The target is a putative quinol monooxygenase from Synechococcaceae.

Target sequence: MKRLDSCISVYPAFQIKPGREQDIRALLRVIIERAENEPGTEIFSMAYLEDKLFLRESYTDIEGFKAHLQSVGDIIGDFFSMLVLEDLYVIAPASAIDEMNALMKSMNMQAGLYALEGGFAR

Starting nanobody (VHH) sequence: QVKLEESGGGLVQAGGSLRLSCAASGRTSGILVTGWFRQTPGKERELVAAINVVLDKTHYADSVKGRFTISRDNAKSTVYLQMNSLKPEDTAVYYCAAGYSVDNFVYWGPGTQVTVSS

This is the structural model for those sequences.
């Protein structure tokens, strides 16, 4: 049985600034705890490679993504201050691409935005 | 590096209005807060107004509430300060600043003079 994929997915890749690795890990523990309590957040995963950080985030829709930003908005600035954003990819339903593009621009983010063509989730 | 450039300063009569603009360029990724500070000679810079794009919140100093409005145009990476009902006490150099939070302004413009005559 298949369920169509309709999520907003966000994949940022960061370089952690020297000496900030433990601070980032501590802050991410707070972020993931909040994200776990957000009804519109489907996936929030962090992965490390030496001093690099990769996040895999999925949200039920753009309102779920916006709610996540509000949920962590008081600390997300501190998070960004300890990182350098190297790459950002976004997958979104075609109907959400324009609004996601506007949102990324409002945050001064250059993103590769890809319209969701299809897929499933179990 | 982020570069900030202010414009719109000048001389105005008390009770008048001015609109300051702050244009941002360069590597602005992750800059979530833009604000305006002002400074008179011999005093510390004081925060006048700030806008947080993630929280969609604005902050104002008590001395300017109801008279000043901060706003943004994300398409142009520009933040505005509309200053109405200006008083001689508003005379100062106004600085645009940008950063990651209201407690972490990292980038500063060169400043623009606002002079309010009685």
């Amino acid at each position: 049985m298949k369920r169509l994929d309709s999520c907003i997915s966000v994949y940022p890749a960061f370089q952690i600034k020297p000496g900030r690795e433990q601070d980032i890990r501590a802050l991410l523990r707070v972020i993931i705890e909040r994200a776990e309590n957000e009804p519109g957040t489907e996936i929030f995963s962090m992965a490390y490679l030496e001093d690099k950080l990769f996040l895999r985030e999925s949200y039920t829709d753009i309102e779920g993504f916006k709610a996540h930003l509000q949920s962590v908005g008081d600390i997300i600035g501190d998070f960004f201050s300890m990182l350098v954003l190297e790459d950002l990819y976004v997958i979104a339903p075609a109907s959400a691409i324009d609004e996601m593009n506007a949102l990324m621009k409002s945050m001064n983010m250059q993103a590769g935005l890809y319209a969701l063509e299809g897929g499933f989730a179990r | 590096q982020v570069k900030l450039e202010e414009s719109g300063g000048g001389l105005v009569q008390a009770g008048g209005s001015l609109r300051l603009s702050c244009a941002a360029s360069g590597r602005t990724s992750g800059i979530l807060v833009t604000g305006w500070f002002r400074q008179t000679p011999g005093k510390e810079r004081e925060l006048v107004a700030a806008i947080n794009v993630v929280l969609d919140k604005t902050h104002y100093a008590d001395s300017v509430k109801g008279r000043f409005t901060i706003s943004r145009d994300n398409a142009k990476s520009t933040v505005y300060l509309q200053m109405n009902s200006l008083k001689p006490e508003d005379t100062a150099v106004y600085y645009c600043a940008a950063g990651y939070s209201v407690d972490n302004f990292v980038y500063w413009g060169p400043g623009t003079q606002v002079t309010v005559s009685s």

All structures and changes in binding described here are computed, not measured.

## Candidate 1: Y100F

With Y100F in CDR3, the nanobody is predicted to bind far worse than the starting design. The tyrosine lies against G77, F80 and S81 on a target helix, whereas the phenylalanine variant cannot be placed reliably. Only the hydroxyl is removed, so it appears to matter, although the model shows no hydrogen bond to explain why.

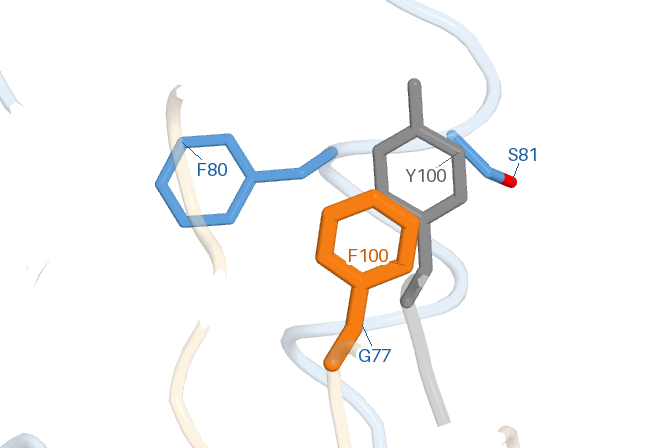
Y100F, with the old side chain in gray, the new one in orange, and target G77, F80 and S81 in blue. These views use one predicted model apiece and draw its polar contacts as dashes; a bond that most other predictions lack is treated as absent in the text.

## Candidate 2: Y100L

Y100L gives a far poorer predicted binder than the start. Leucine is hydrophobic but lacks the flat ring and hydroxyl that tyrosine presents to target G77, F80 and S81. No trustworthy arrangement of the complex emerges, so its own contacts are unknown.

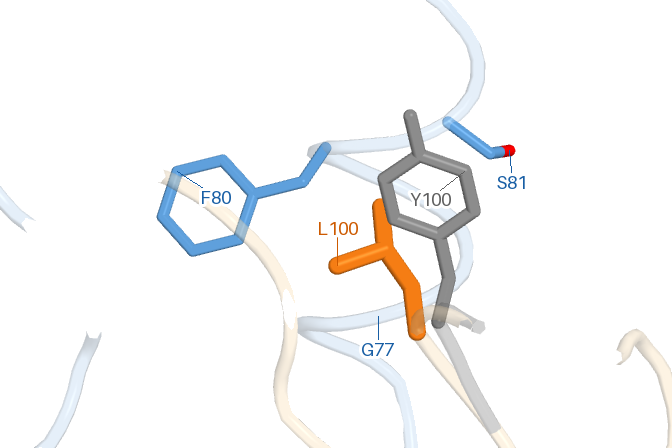
Y100L superimposed on the earlier design's pose, with target G77, F80 and S81.

## Candidate 3: S29I

S29I, in CDR1, leaves predicted binding about the same. Serine rests against target L85, and the larger isoleucine also reaches target F80 and M109. The binder shifts, however: its L55 gains target Q70, but its T28 leaves target N108, and its L32 and Y100 both leave target F80. Gains and losses plausibly cancel, and serine stays.

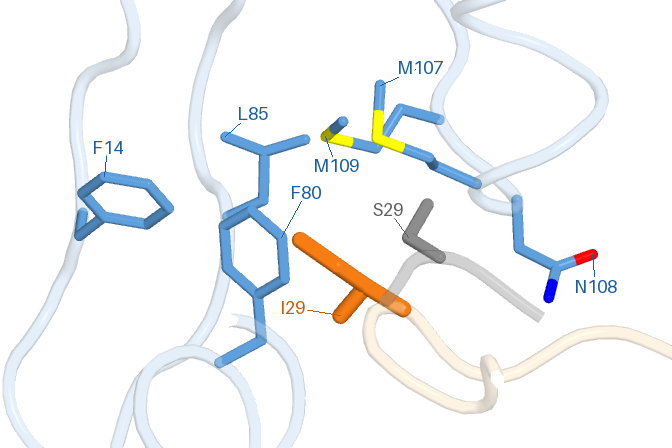
S29I among target F14, F80, L85, M107, N108 and M109.

## Candidate 4: I31L

The calculation is essentially indifferent to I31L. This CDR1 residue hydrogen-bonds to target N108 through its backbone, which leucine does too. Binder R72, in the framework, picks up a hydrogen bond to the same asparagine without evident benefit, and the substitution is not kept.

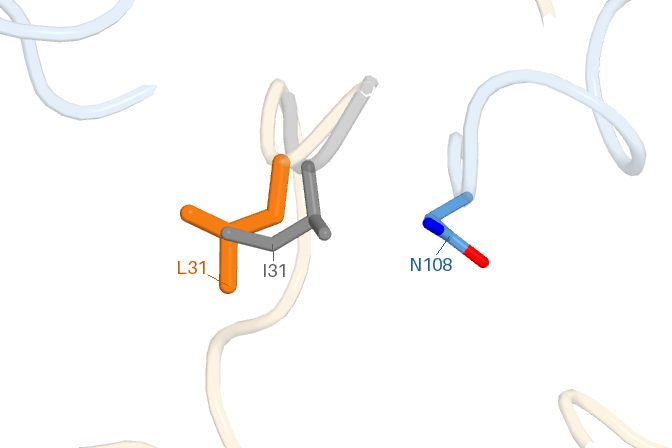
I31L beside target N108.

## Candidate 5: Y100N

Y100N is strongly disfavored by the calculation. A short amide replaces the ring that covers target G77, F80 and S81, and the binder's placement becomes uncertain. Polarity alone seems to be no more adequate here than the bare ring of phenylalanine.

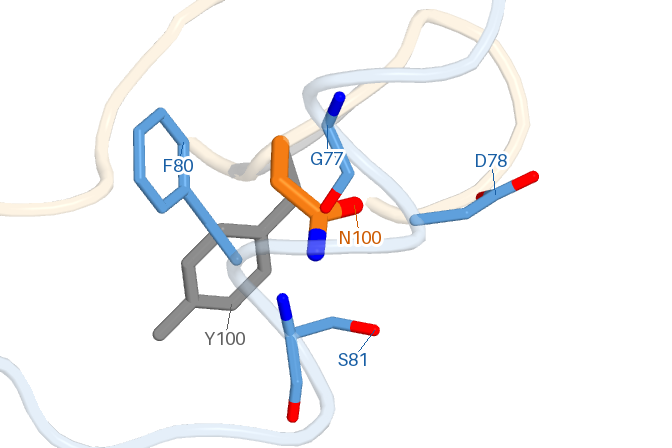
Y100N overlaid on the earlier design's pose, with target G77, D78, F80 and S81.

## Candidate 6: G30N

G30N, in CDR1, is predicted to bind much worse than the start. The glycine just grazes target F80, M107 and M109, and with asparagine there is no dependable model of the complex. There may be no room for this side chain, or the loop may need a backbone conformation that glycine adopts more easily.

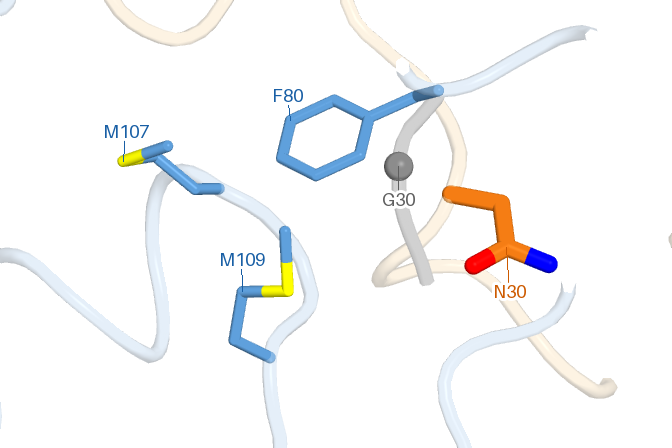
G30N placed on the earlier design's pose, near target F80, M107 and M109.

## Candidate 7: V53F

V53F, in CDR2, makes a better predicted binder and becomes the best design so far. Valine has only glancing contact with target S106, and phenylalanine brushes both S106 and N108. The ring may cover this edge of the site a little more fully, but such light contacts do not really explain the gain.

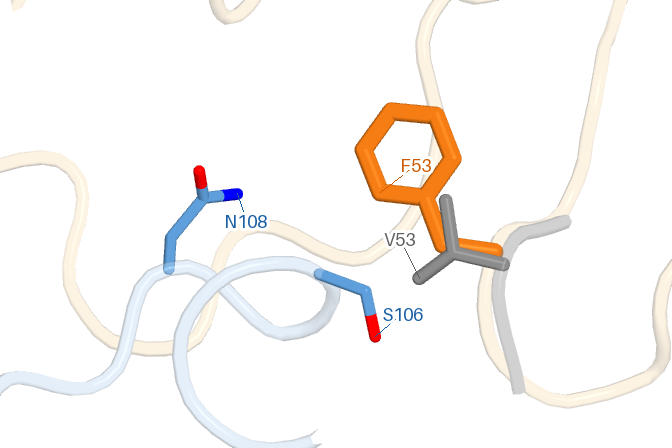
V53F next to target S106 and N108.

## Candidate 8: Y100I

Added to the V53F design, Y100I is predicted to bind far worse. Tyrosine's packing against target G77, F80 and S81 gives way to a complex too uncertain to interpret. A branched aliphatic side chain is presumably a poor match for this helical surface.

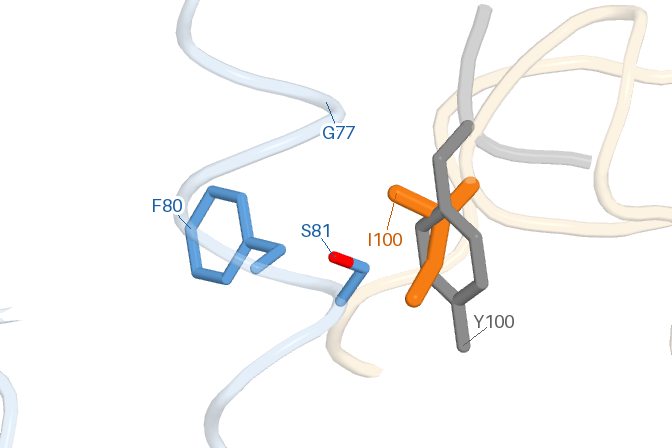
Y100I with target G77, F80 and S81.

## Candidate 9: V54Q

V54Q, in CDR2, is predicted to bind about as well as the best design so far and is not carried forward. Valine nestles against target L69, I76 and M107, while its backbone hydrogen-bonds to target Q70. Glutamine retains the M107 packing and bonds to the L69 backbone, apparently an even trade of nonpolar for polar contact. Among other adjustments, binder R72 moves its hydrogen bond from the backbone of target S106 to that of K105.

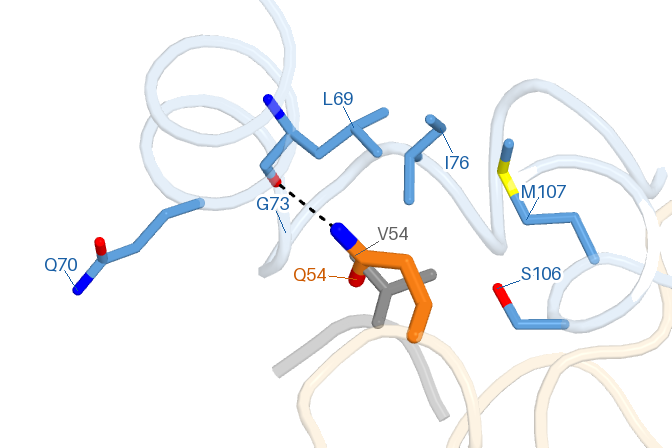
V54Q amid target L69, Q70, G73, I76, S106 and M107.

## Candidate 10: F53Q

F53Q makes no appreciable difference to predicted binding. Where the ring only skims the target, glutamine lies against S106 and hydrogen-bonds to its backbone. But binder R72 loses its own bond to that backbone, and binder V54 loses its bond to target Q70 and its contact with I76. These losses may offset the gain, and F53 is retained.

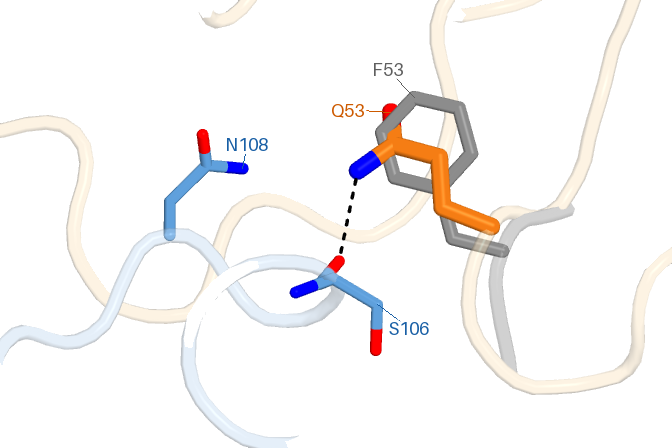
F53Q alongside target S106 and N108.

## Candidate 11: R27G

R27G, in CDR1, is neither favored nor disfavored by the calculation. Neither residue makes a persistent contact with the target in this comparison, which probably explains why losing a long, charged side chain matters so little. Arginine stays.

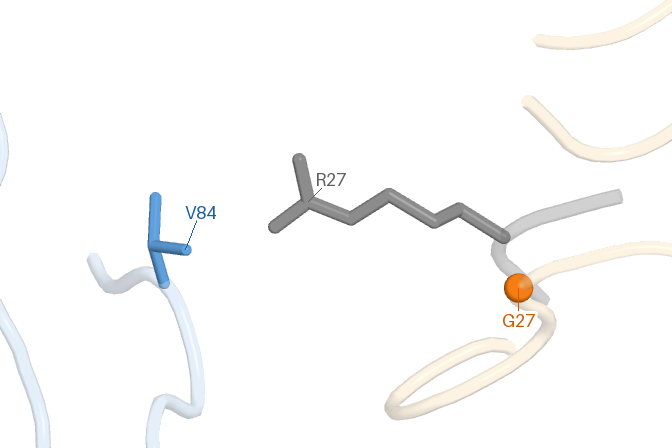
R27G, with target V84 drawn.

## Candidate 12: S29T

Predicted binding hardly moves with S29T, so it is set aside. In the best design so far, serine sits at the fringe of target L85, N108 and M109. Threonine, with its extra methyl, settles against L85, and binder K76 meets target S106. As with isoleucine, more packing from this position brings no clear advantage.

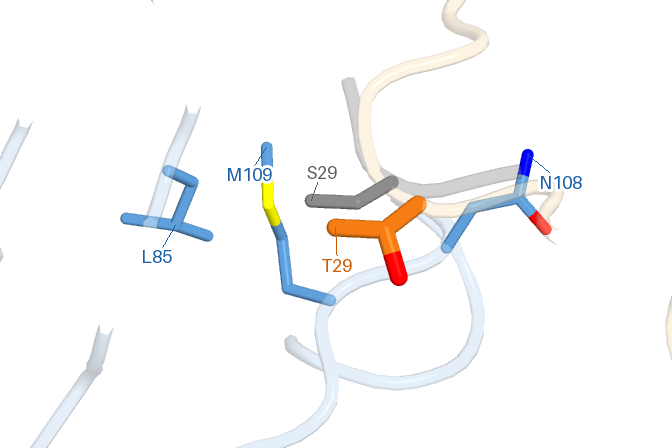
S29T near target L85, N108 and M109.

## Candidate 13: L55N

The calculation favors L55N, in CDR2, and it joins V53F in the best design so far. Leucine leans on target G73; asparagine keeps that contact, adds packing against target Q70, and hydrogen-bonds to Q70 through its own backbone. Binder V54 gives up its bond to Q70 but now contacts G73, while binder N52 bonds to the G73 backbone and binder T28 to target N108. A polar residue may let CDR2 sit more snugly where the target's helix runs into a loop.

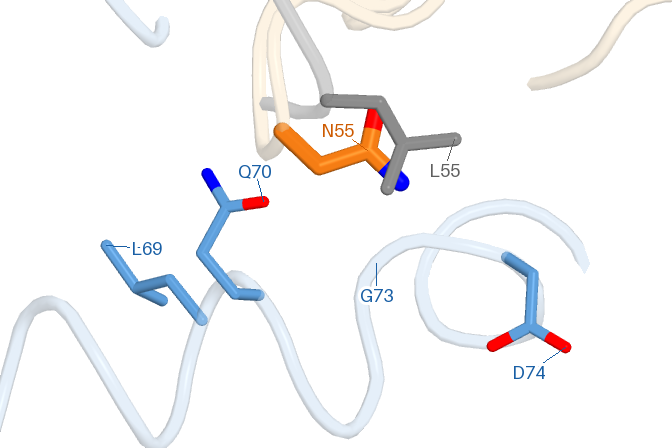
L55N with target L69, Q70, G73 and D74.

## Candidate 14: L32F

L32F, in CDR1, is predicted to bind better than the V53F/L55N design and is carried forward. Leucine contacts target I76 and F80, and phenylalanine extends this to G77, M107 and M109. The larger ring seems to fill the hydrophobic patch between these target segments, where aromatic and methionine side chains are good partners for it. Binder S101 also gains a hydrogen bond to target D78 and binder S29 closes on target L85, although binder T28 lets go of target N108.

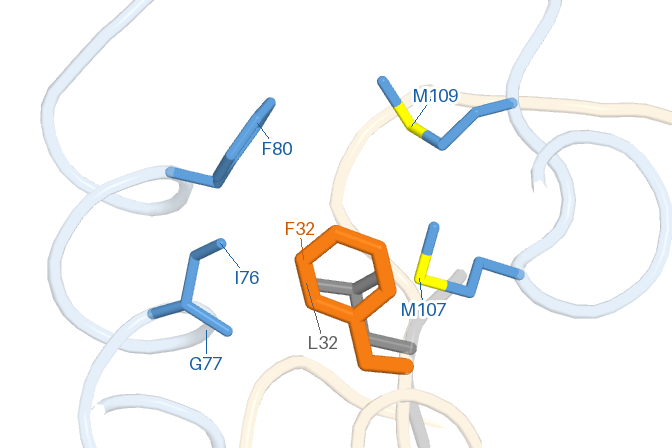
L32F among target I76, G77, F80, M107 and M109.

## Candidate 15: Y100L

In the V53F/L55N/L32F background, Y100L is a much poorer predicted binder. This time the contacts can be read, and leucine meets target G77, F80 and S81 just as tyrosine does. The neighboring binder residue S101 loses its hydrogen bond to target D78, while binder G30 and I31 gain contacts with target N108. Tyrosine may fit the helix more closely and help position CDR3; touching the same residues is evidently not enough.

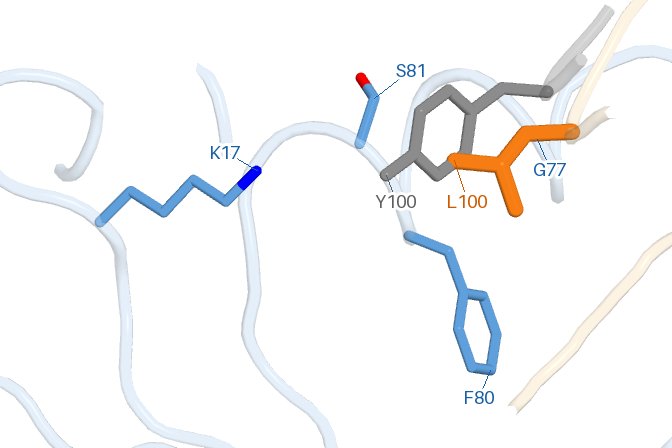
Y100L with target K17, G77, F80 and S81.

## Candidate 16: N52V

N52V, in CDR2, is heavily disfavored by the calculation and is dropped. Asparagine hydrogen-bonds to the backbone of target G73, which valine's side chain cannot do, leaving only a faint contact. Binder N55 also loses its packing on target G73, binder F32 on target M107, and binder S29 on target L85. This suggests that the bond helps seat both CDR2 and CDR1.

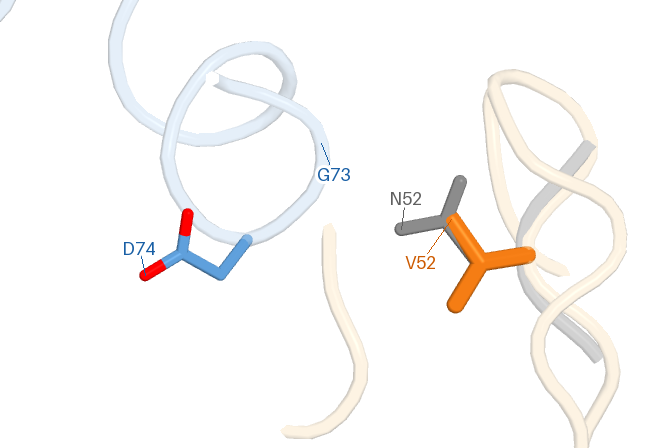
N52V beside target G73 and D74.

## What the target wants

The best design overall carries L32F/V53F/L55N. It is predicted to bind far better than the start, with moderate confidence in the modelled interface.

Final sequence: QVKLEESGGGLVQAGGSLRLSCAASGRTSGIFVTGWFRQTPGKERELVAAINFVNDKTHYADSVKGRFTISRDNAKSTVYLQMNSLKPEDTAVYYCAAGYSVDNFVYWGPGTQVTVSS

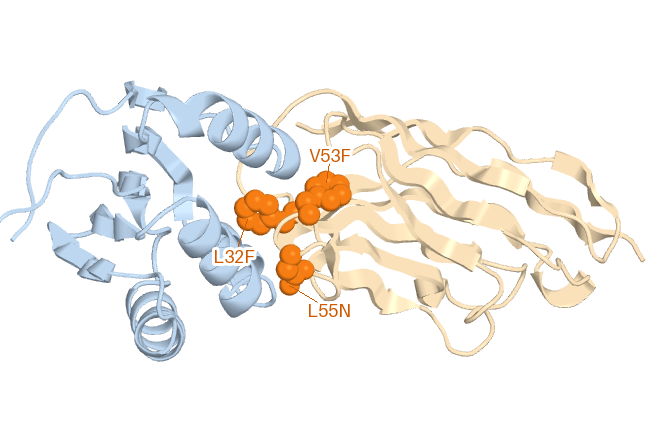
The final complex, with the target in pale blue, the binder in pale orange, and side chains that differ from the start as orange spheres.

The predictions favor an aromatic center to the interface. Phenylalanine at binder position 32 covers the hydrophobic patch of target I76, F80, M107 and M109, and tyrosine at binder position 100 lies along target G77, F80 and S81. Binder V54 extends the nonpolar contact toward target L69, although glutamine does about as well there.

Around this center, they favor polar contacts that often involve backbone. Asparagine suits binder positions 52 and 55, facing target G73 and Q70. Further hydrogen bonds link the binder's I31 backbone to target N108, its R72 to the backbone of target S106, and its S101 to target D78. At binder position 53, phenylalanine is preferred to valine, with glutamine comparable to phenylalanine.

The substitutions tried at binder positions 27, 29 and 31 are roughly neutral. What the predictions argue against is replacing the binder's G30 with asparagine, its N52 with valine, or its Y100 with any of the residues tried, even one as close as phenylalanine.